User: What chemical problem does this site on the putative prophage CPS-53 integrase from Pseudomonas pose for a nanobody?

Model: Its helices and strands mix greasy side chains with charged ones, so a binder must cover the former without stranding the latter. All structures and binding changes here are computed, not measured.

User: Here are the sequences, each numbered sequentially, without antibody numbering.

Target: MPIDPAPAFRRKLSDAFLRTVSEPGKYADGEVPGLYLQVQASLKPHKPASKYWRMKYRLHGKENVYAIGRYPDIGLKDARELARAARRDVANHTAPPKDETGQTSGSVTQ

Starting nanobody: QVQLVESGGGLVQVGGSLRLSCVVSGSSLSRLPQGWYRQAPGKRREMVADISTGGTITYAGSVKGRFTISRDNAKKTSYLQMNNVKPEDTGVYYCRLKTPFTYWGQGTQVTVSS

The predicted pose of the binder on its target:
Amino acid sequence: MPIDPAPAFRRKLSDAFLRTVSEPGKYADGEVPGLYLQVQASLKPHKPASKYWRMKYRLHGKENVYAIGRYPDIGLKDARELARAARRDVANHTAPPKDETGQTSGSVTQ
Amino acid sequence: QVQLVESGGGLVQVGGSLRLSCVVSGSSLSRLPQGWYRQAPGKRREMVADISTGGTITYAGSVKGRFTISRDNAKKTSYLQMNNVKPEDTGVYYCRLKTPFTYWGQGTQVTVSS
């Protein structure tokens, strides 16, 4: 049985990488689960690629994508903070209802 | 859980001013991407003003220069300042919050009369 190669060493996204990346694709943050930068080629010649922060998440077993905003309007640190907050909102949306005392009987995914 | 509550609607005379508020509860987002939309009878709901997460503000052409959107992230509140109102501004005004989910308030009626 071939053994899957060890995961390639993956640095977390950095400001230098974000500034220079031009190859279209999805680049995982590596720190916040589901957060990635989507790079899209410009349809106009000689215009730089467009870069968007997005966050994958699952809701009721189905994968969804939340659009956070455009790089560089939203930098790396802010994208991570917003993604973490959005992940908490997703968790609260799927959690059992709770009263104002914070009594929640269901499990919460981290 | 997430709830949006609009307030400040009502009757206003042509040329007058009115300030709408939208308070968001139940969201952990620290910068709330909020928008204001309106719907007049017989028309589609249209965007009036929007503040992105990054703070970029966009207005519909019909209200530019007369309406001002602002946001108080500590109070989780957005405001729509409506100045020099016109009869065509009459309609139900809705607050919208964009998280992984889209939330709408119940709407607040604005009626411009002469």
């Amino acid at each position: 049985m071939p053994i899957d190669p060890a995961p390639a060493f993956r640095r977390k996204l950095s400001d230098a990488f974000l500034r220079t990346v031009s190859e279209p694709g999805k680049y995982a943050d590596g720190e916040v689960p589901g957060l990635y930068l989507q790079v899209q080629a410009s349809l106009k010649p000689h215009k730089p690629a467009s870069k968007y922060w997005r966050m994958k998440y699952r809701l009721h077993g189905k994968e969804n994508v939340y659009a956070i905003g455009r790089y560089p309007d939203i930098g790396l640190k802010d994208a991570r903070e917003l993604a973490r907050a959005a992940r908490r909102d997703v968790a609260n949306h799927t959690a059992p209802p709770k009263d104002e005392t914070g009594q929640t009987s269901g499990s919460v995914t981290q | 859980q997430v709830q949006l509550v609009e307030s400040g609607g009502g009757l206003v005379q042509v040329g007058g001013s009115l300030r709408l508020s939208c308070v968001v509860s139940g969201s952990s987002l620290s910068r709330l991407p909020q928008g204001w939309y309106r719907q007049a009878p017989g028309k589609r709901r249209e965007m009036v003003a929007d503040i992105s997460t990054g703070g970029t503000i966009t207005y519909a052409g019909s209200v530019k220069g007369r309406f001002t959107i602002s946001r108080d992230n500590a109070k989780k509140t957005s405001y729509l300042q409506m100045n020099n109102v016109k009869p065509e501004d009459t309609g139900v005004y809705y607050c919208r919050l964009k998280t992984p989910f889209t939330y709408w308030g119940q709407g607040t009626q604005v009626t411009v009369s002469s």

Swapped residues are the binder's, and their partners the target's. In CDR3, Thr99 grazes Tyr66 and Asp89, while Pro100 rests on Tyr57, Tyr66, Ala86 and Val90. Would Thr99 to Phe with Pro100 to Gln change binding?

Model: Yes, predicted binding is weaker, and no reliable pose emerges. Phenylalanine may crowd the site, or glutamine may be too polar.

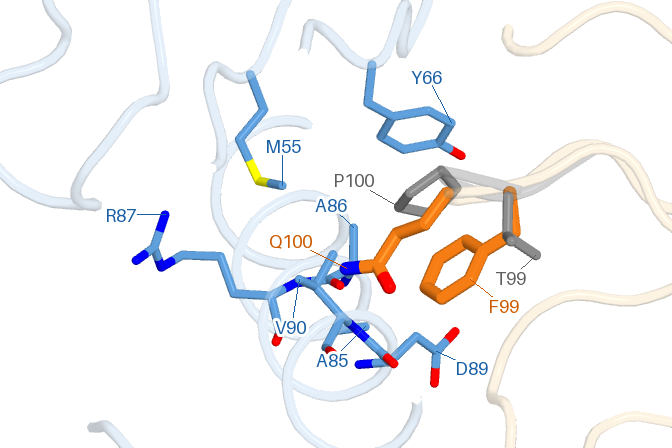
Thr99 to Phe and Pro100 to Gln near Tyr66, Asp89 and Val90, with old side chains gray, new ones orange and target residues blue. Only one of the repeated predictions is pictured each time, with dashes for its possible hydrogen bonds; some don't hold up in repeat predictions, and the text doesn't count them.

User: CDR1's Ser27 brushes Asp89, and CDR3's Lys98 makes a backbone hydrogen bond with Tyr66. Do Ser27 to Asp and Lys98 to Arg render the binder less effective?

Model: No, it is predicted to be about equally effective, so the starting design stays. The pose shifts, with Asp27 skimming Arg88 and Arg98 skimming Tyr66. That hydrogen bond may be dispensable.

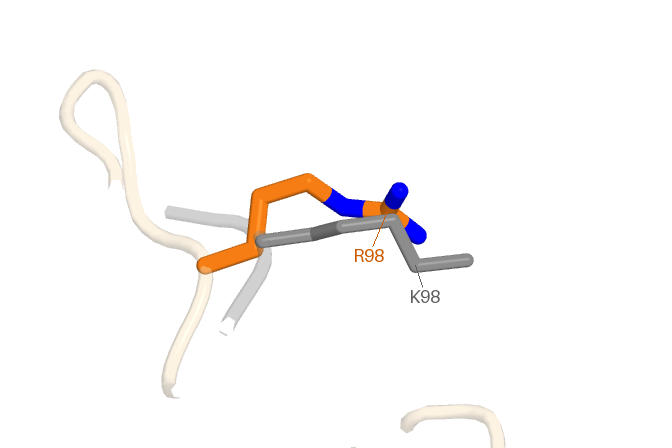
Lys98 to Arg, with no target residue near enough to draw.

User: CDR1's Ser28 hydrogen-bonds to Ala85's backbone. Would Ser28 to Pro tighten or loosen the grip?

Model: Loosen it, in the prediction, leaving the placement uncertain. Proline cannot donate a hydrogen bond and may distort the loop.

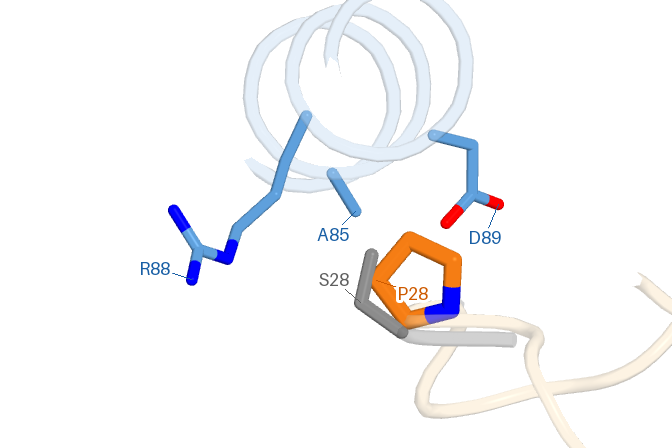
Ser28 to Pro near Ala85, Arg88 and Asp89.

User: CDR3's Tyr103 just reaches His93. Tell me what Tyr103 to Asp does to affinity.

Model: It lowers predicted affinity, with no dependable pose. So faint a contact explains little, though the ring may support the loop.

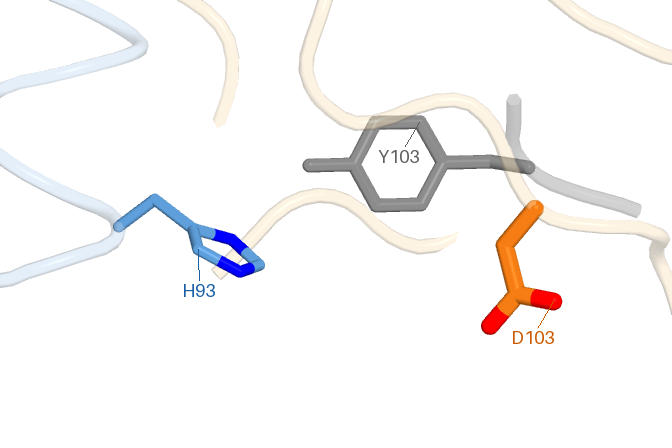
Tyr103 to Asp near His93.

User: Would Pro100 to Trp, in the patch around Tyr66, with Tyr103 to Gln, beside His93, change binding?

Model: Yes, this mutant is expected to bind more weakly, and its pose is unresolved. Tryptophan may be too large, though losing tyrosine could also matter.

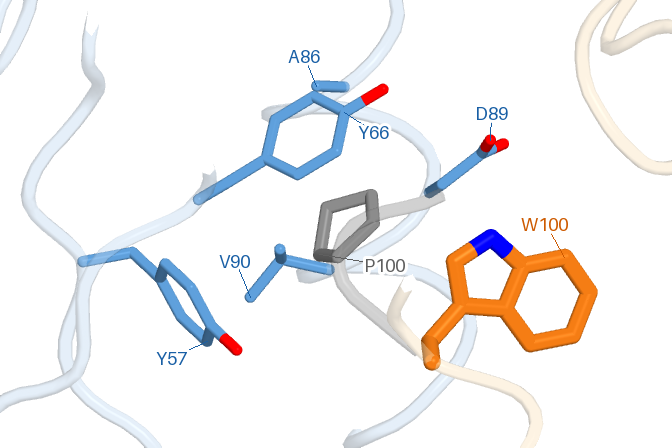
Pro100 to Trp near Tyr57, Tyr66 and Val90.

User: CDR3's Phe101 lies against Leu59, Val90 and His93. Does Phe101 to Asp, with neighboring Pro100 to Leu, make the binder less effective?

Model: Yes, by prediction, and it finds no convincing position. A charge against greasy residues is plausibly costly, but leucine's part is unknown.

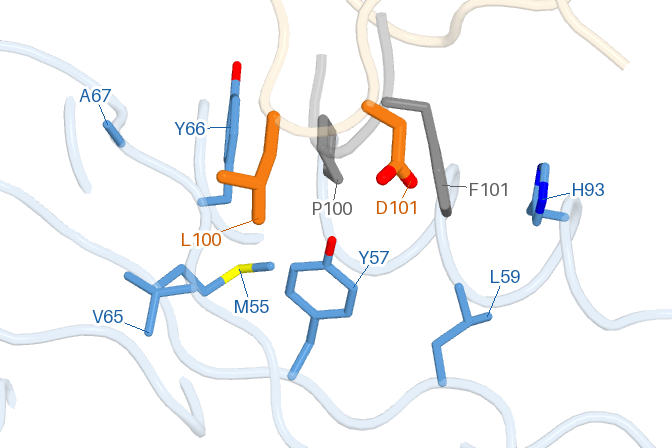
Pro100 to Leu and Phe101 to Asp near Tyr57, Leu59, Tyr66 and His93.

User: Would Ser28 to Lys, at Ala85, with Tyr103 to Glu, at His93, tighten or loosen the grip?

Model: The modelled grip loosens, without a trustworthy pose. The target's Arg88 might repel lysine, although an acid at 103 has already hurt alone.

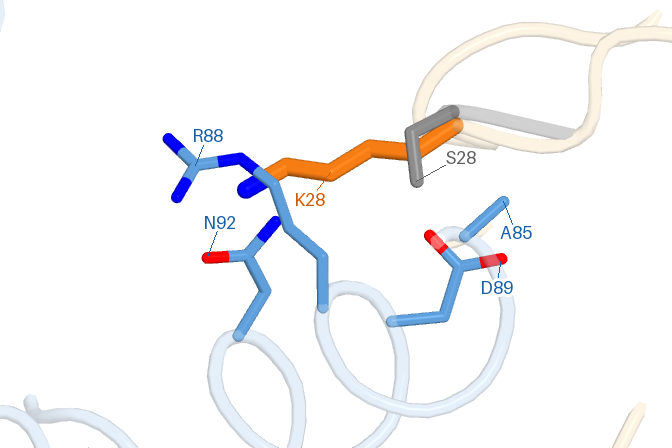
Ser28 to Lys near Ala85, Arg88 and Asp89.

User: CDR1's Ser30 lightly touches Glu81 and Leu82. What does Ser30 to Thr, with Phe101 to Arg beside Leu59, do to affinity?

Model: Computed affinity falls, and the arrangement is unclear. I suspect arginine's charge on a greasy surface, but neither swap is isolated.

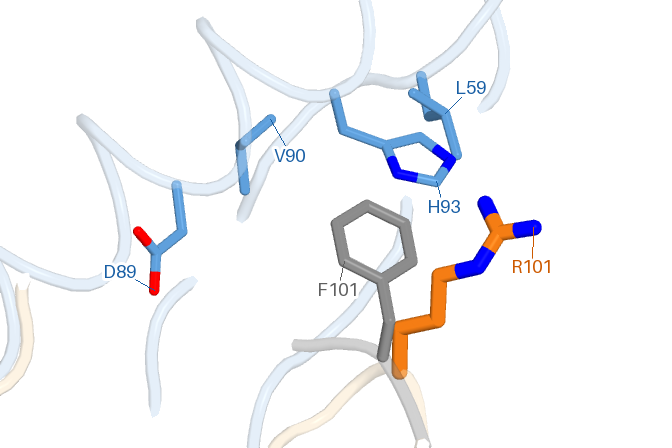
Phe101 to Arg near Leu59, Val90 and His93.

User: CDR1's Arg31 packs against Asp78 and forms a salt bridge with it. Would Arg31 to Leu, with Pro100 to Phe by Tyr66, alter binding?

Model: Yes, predicted binding weakens, with no settled pose. Either the missing bridge or the bulky ring could be responsible.

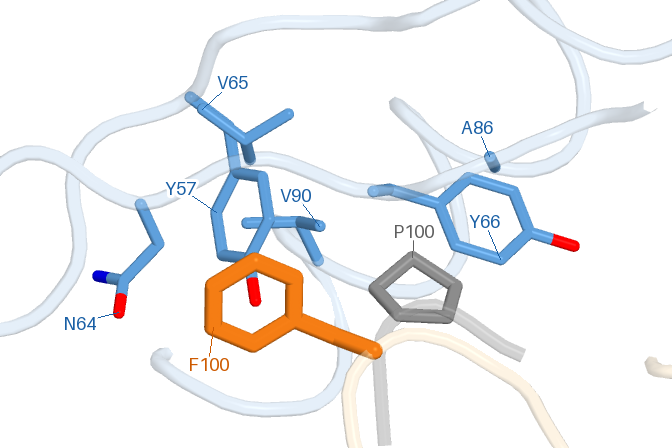
Pro100 to Phe near Tyr57, Tyr66 and Val90.

User: Phe101 and Tyr103 both meet His93. Do Phe101 to Trp and Tyr103 to Arg render the binder less effective?

Model: Yes, it is predicted to be less effective, and cannot be placed reliably. Tryptophan may overfill the space, or tyrosine may be missed.

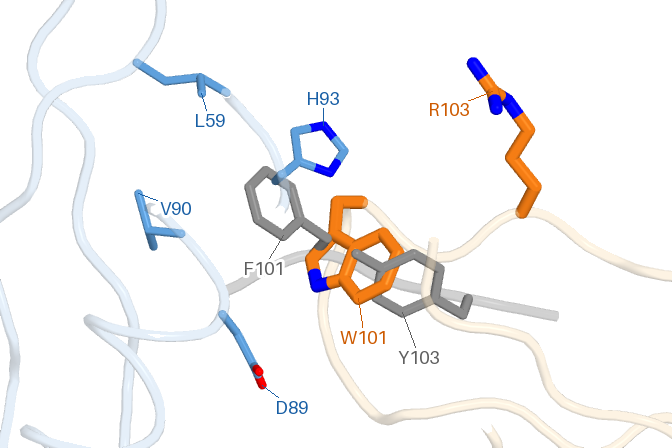
Phe101 to Trp and Tyr103 to Arg near Leu59, Asp89 and His93.

User: Would Ser28 to Glu, replacing the serine bonded to Ala85, tighten or loosen the grip?

Model: Tighten it, the prediction says, making this the running best. Glu28 forms a salt bridge with the target's Arg88, and the binder's Leu32 now meets Leu82. Pairing opposite charges probably helps.

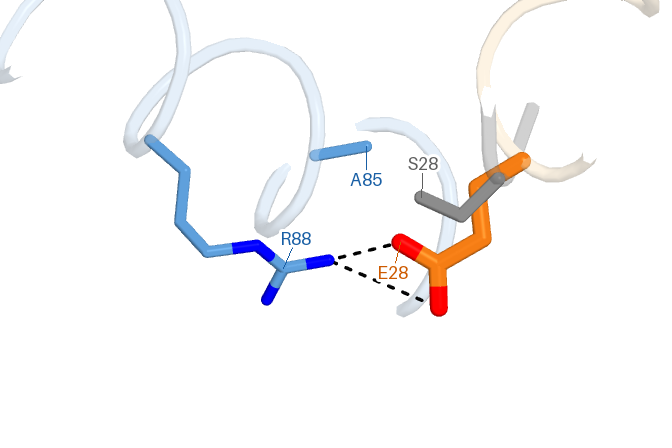
Ser28 to Glu near Ala85 and Arg88.

User: CDR2's Gly54 grazes Asp73, and Phe101 now contacts Leu59, Asp89, Val90 and His93. What do Gly54 to Ser and Phe101 to Trp do to affinity?

Model: They sharply lower predicted affinity, and no credible pose remains. Tryptophan again may be oversized, though glycine's flexibility could matter too.

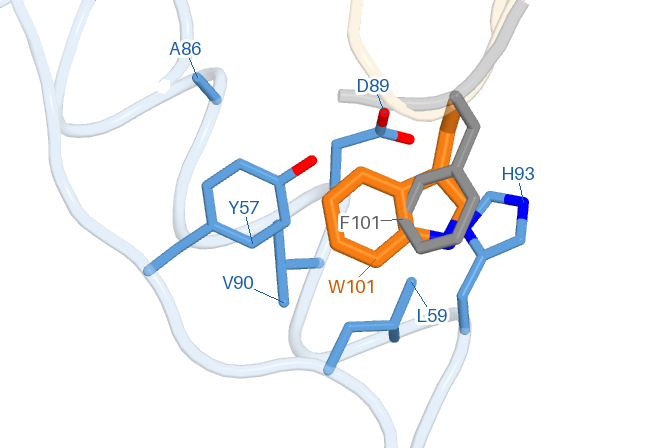
Phe101 to Trp near Leu59, Asp89, Val90 and His93.

User: Ser30 now has no consistent partner, while Pro100 keeps its patch. Would Ser30 to Lys with Pro100 to Val bind differently from the running best?

Model: Yes, more strongly as modelled, and both swaps carry forward. Val100 contacts Tyr57, Tyr66, Asp89 and Val90, while Lys30 finds no lasting partner. The binder shifts, its Leu29 leaving Ala85 and its Lys98 losing the bond to Tyr66. Compact, greasy valine plausibly fits well, though the credit cannot be divided.

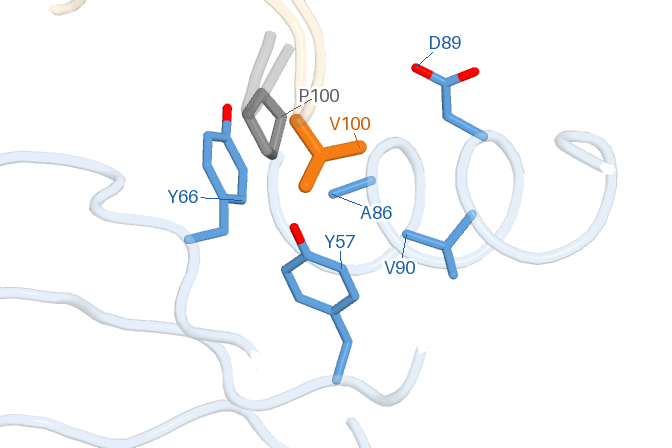
Pro100 to Val near Tyr57, Tyr66, Asp89 and Val90.

User: Arg31 now touches Leu82 besides bridging to Asp78, and Thr99 hydrogen-bonds to Asp89. Do Arg31 to Leu and Thr99 to Val make the binder less effective?

Model: No, more effective by prediction, giving a new running best. Leu31 lies against Asp78, Glu81 and Leu82, and Val99 against Asp89. In the shifted pose, the binder's Phe101 leaves Val90, but its backbone and Val100's both hydrogen-bond to Asp89. These gains may outweigh the lost polar contacts. Leu31's earlier setback may therefore reflect the accompanying Phe100.

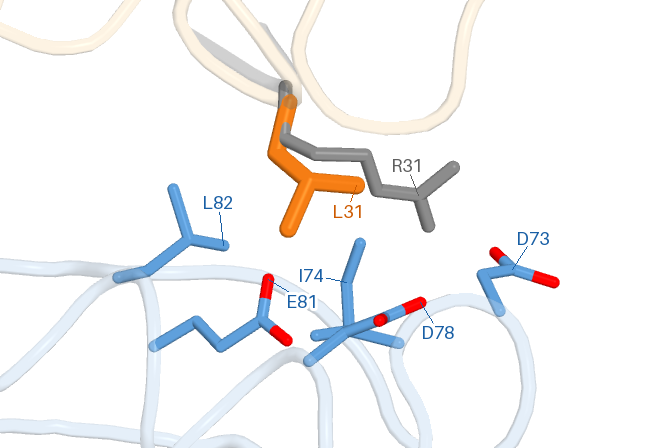
Arg31 to Leu near Asp78, Glu81 and Leu82.

User: Val100 covers Tyr57, Tyr66, Ala86 and Val90 and bonds to Asp89, while CDR3's Thr102 brushes Thr109. Would Val100 to Pro with Thr102 to Ser tighten or loosen the grip?

Model: The predicted grip loosens greatly. The binder shifts, and Pro100 keeps only Tyr66, Ala86 and Asp89, without the hydrogen bond. Ser102 has no stable partner, though Phe101 regains Val90. Proline's lack of a backbone NH is a likely cause, but serine may contribute.

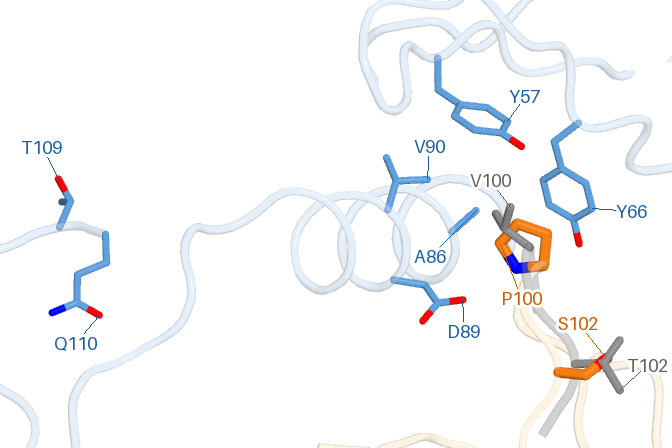
Val100 to Pro and Thr102 to Ser near Tyr66, Asp89 and Thr109.

User: Leu31 sits on Asp78, Glu81 and Leu82, and Phe101 on Leu59, Asp89 and His93. Tell me what Leu31 to Tyr with Phe101 to Leu does to affinity.

Model: Expected affinity drops steeply, with the pose in doubt. Tyrosine may crowd the helix, or leucine may cover less than the ring.

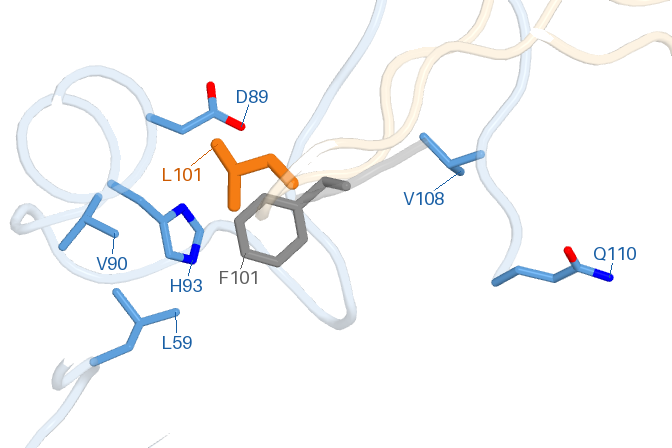
Phe101 to Leu near Leu59, Asp89 and His93.

User: CDR1's Leu32 rests on Leu82. Would Leu32 to Ala, with Phe101 to Met between Leu59 and His93, change binding?

Model: Yes, predicted binding is far weaker. The pose moves, and Ala32 hardly reaches Leu82. Met101 keeps Leu59, His93 and the backbone bond but no longer packs against Asp89, while the binder's Val99 gains Ala86. Reduced packing at either swap could explain it.

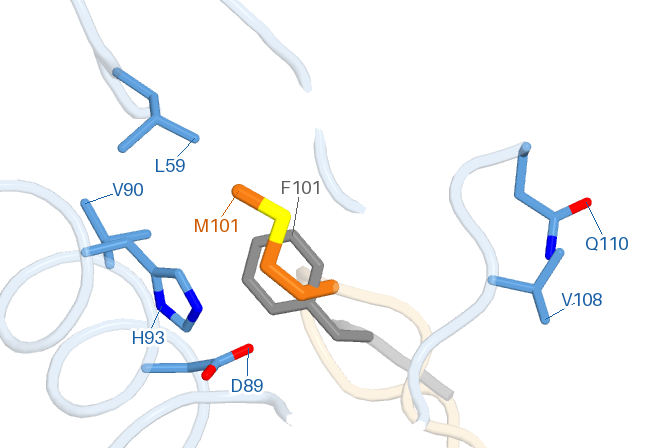
Phe101 to Met near Leu59, Asp89 and His93.

User: Which design is best overall?

Model: The one carrying Ser28 to Glu, Ser30 to Lys, Arg31 to Leu, Thr99 to Val and Pro100 to Val. It is predicted to bind far better than the start, with a confidently modelled interface.

Its sequence: QVQLVESGGGLVQVGGSLRLSCVVSGSELKLLPQGWYRQAPGKRREMVADISTGGTITYAGSVKGRFTISRDNAKKTSYLQMNNVKPEDTGVYYCRLKVVFTYWGQGTQVTVSS

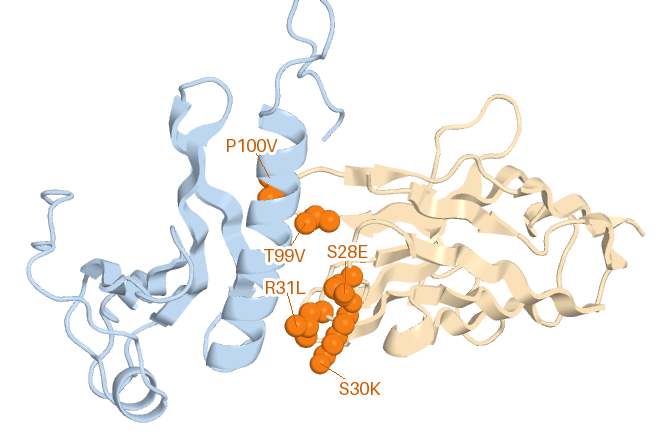
The whole final complex, with the target pale blue, the binder pale orange and changed side chains as orange spheres.

User: What does this target want from a binder?

Model: The predictions favor modest greasy side chains around a hydrogen-bonded Asp89 on the target. In CDR3, valine at 99 rests on Asp89, valine at 100 fills the patch by Tyr57 and Tyr66, and phenylalanine at 101 spans Leu59 and His93. Asp89 accepts hydrogen bonds from the backbone at 100 and 101, and also bonds to the binder's Tyr103.

Leucines at binder positions 31 and 32 cover the target's Leu82, and the binder's Thr53 meets Ile74. Glutamate is favored at 28, although its salt bridge is not among the final contacts.

The predictions discourage proline at 28, aspartate at 103, large rings or a return to proline at 100, and replacing Phe101. The advice on 100 and 101 is less certain, because it rests entirely on paired swaps.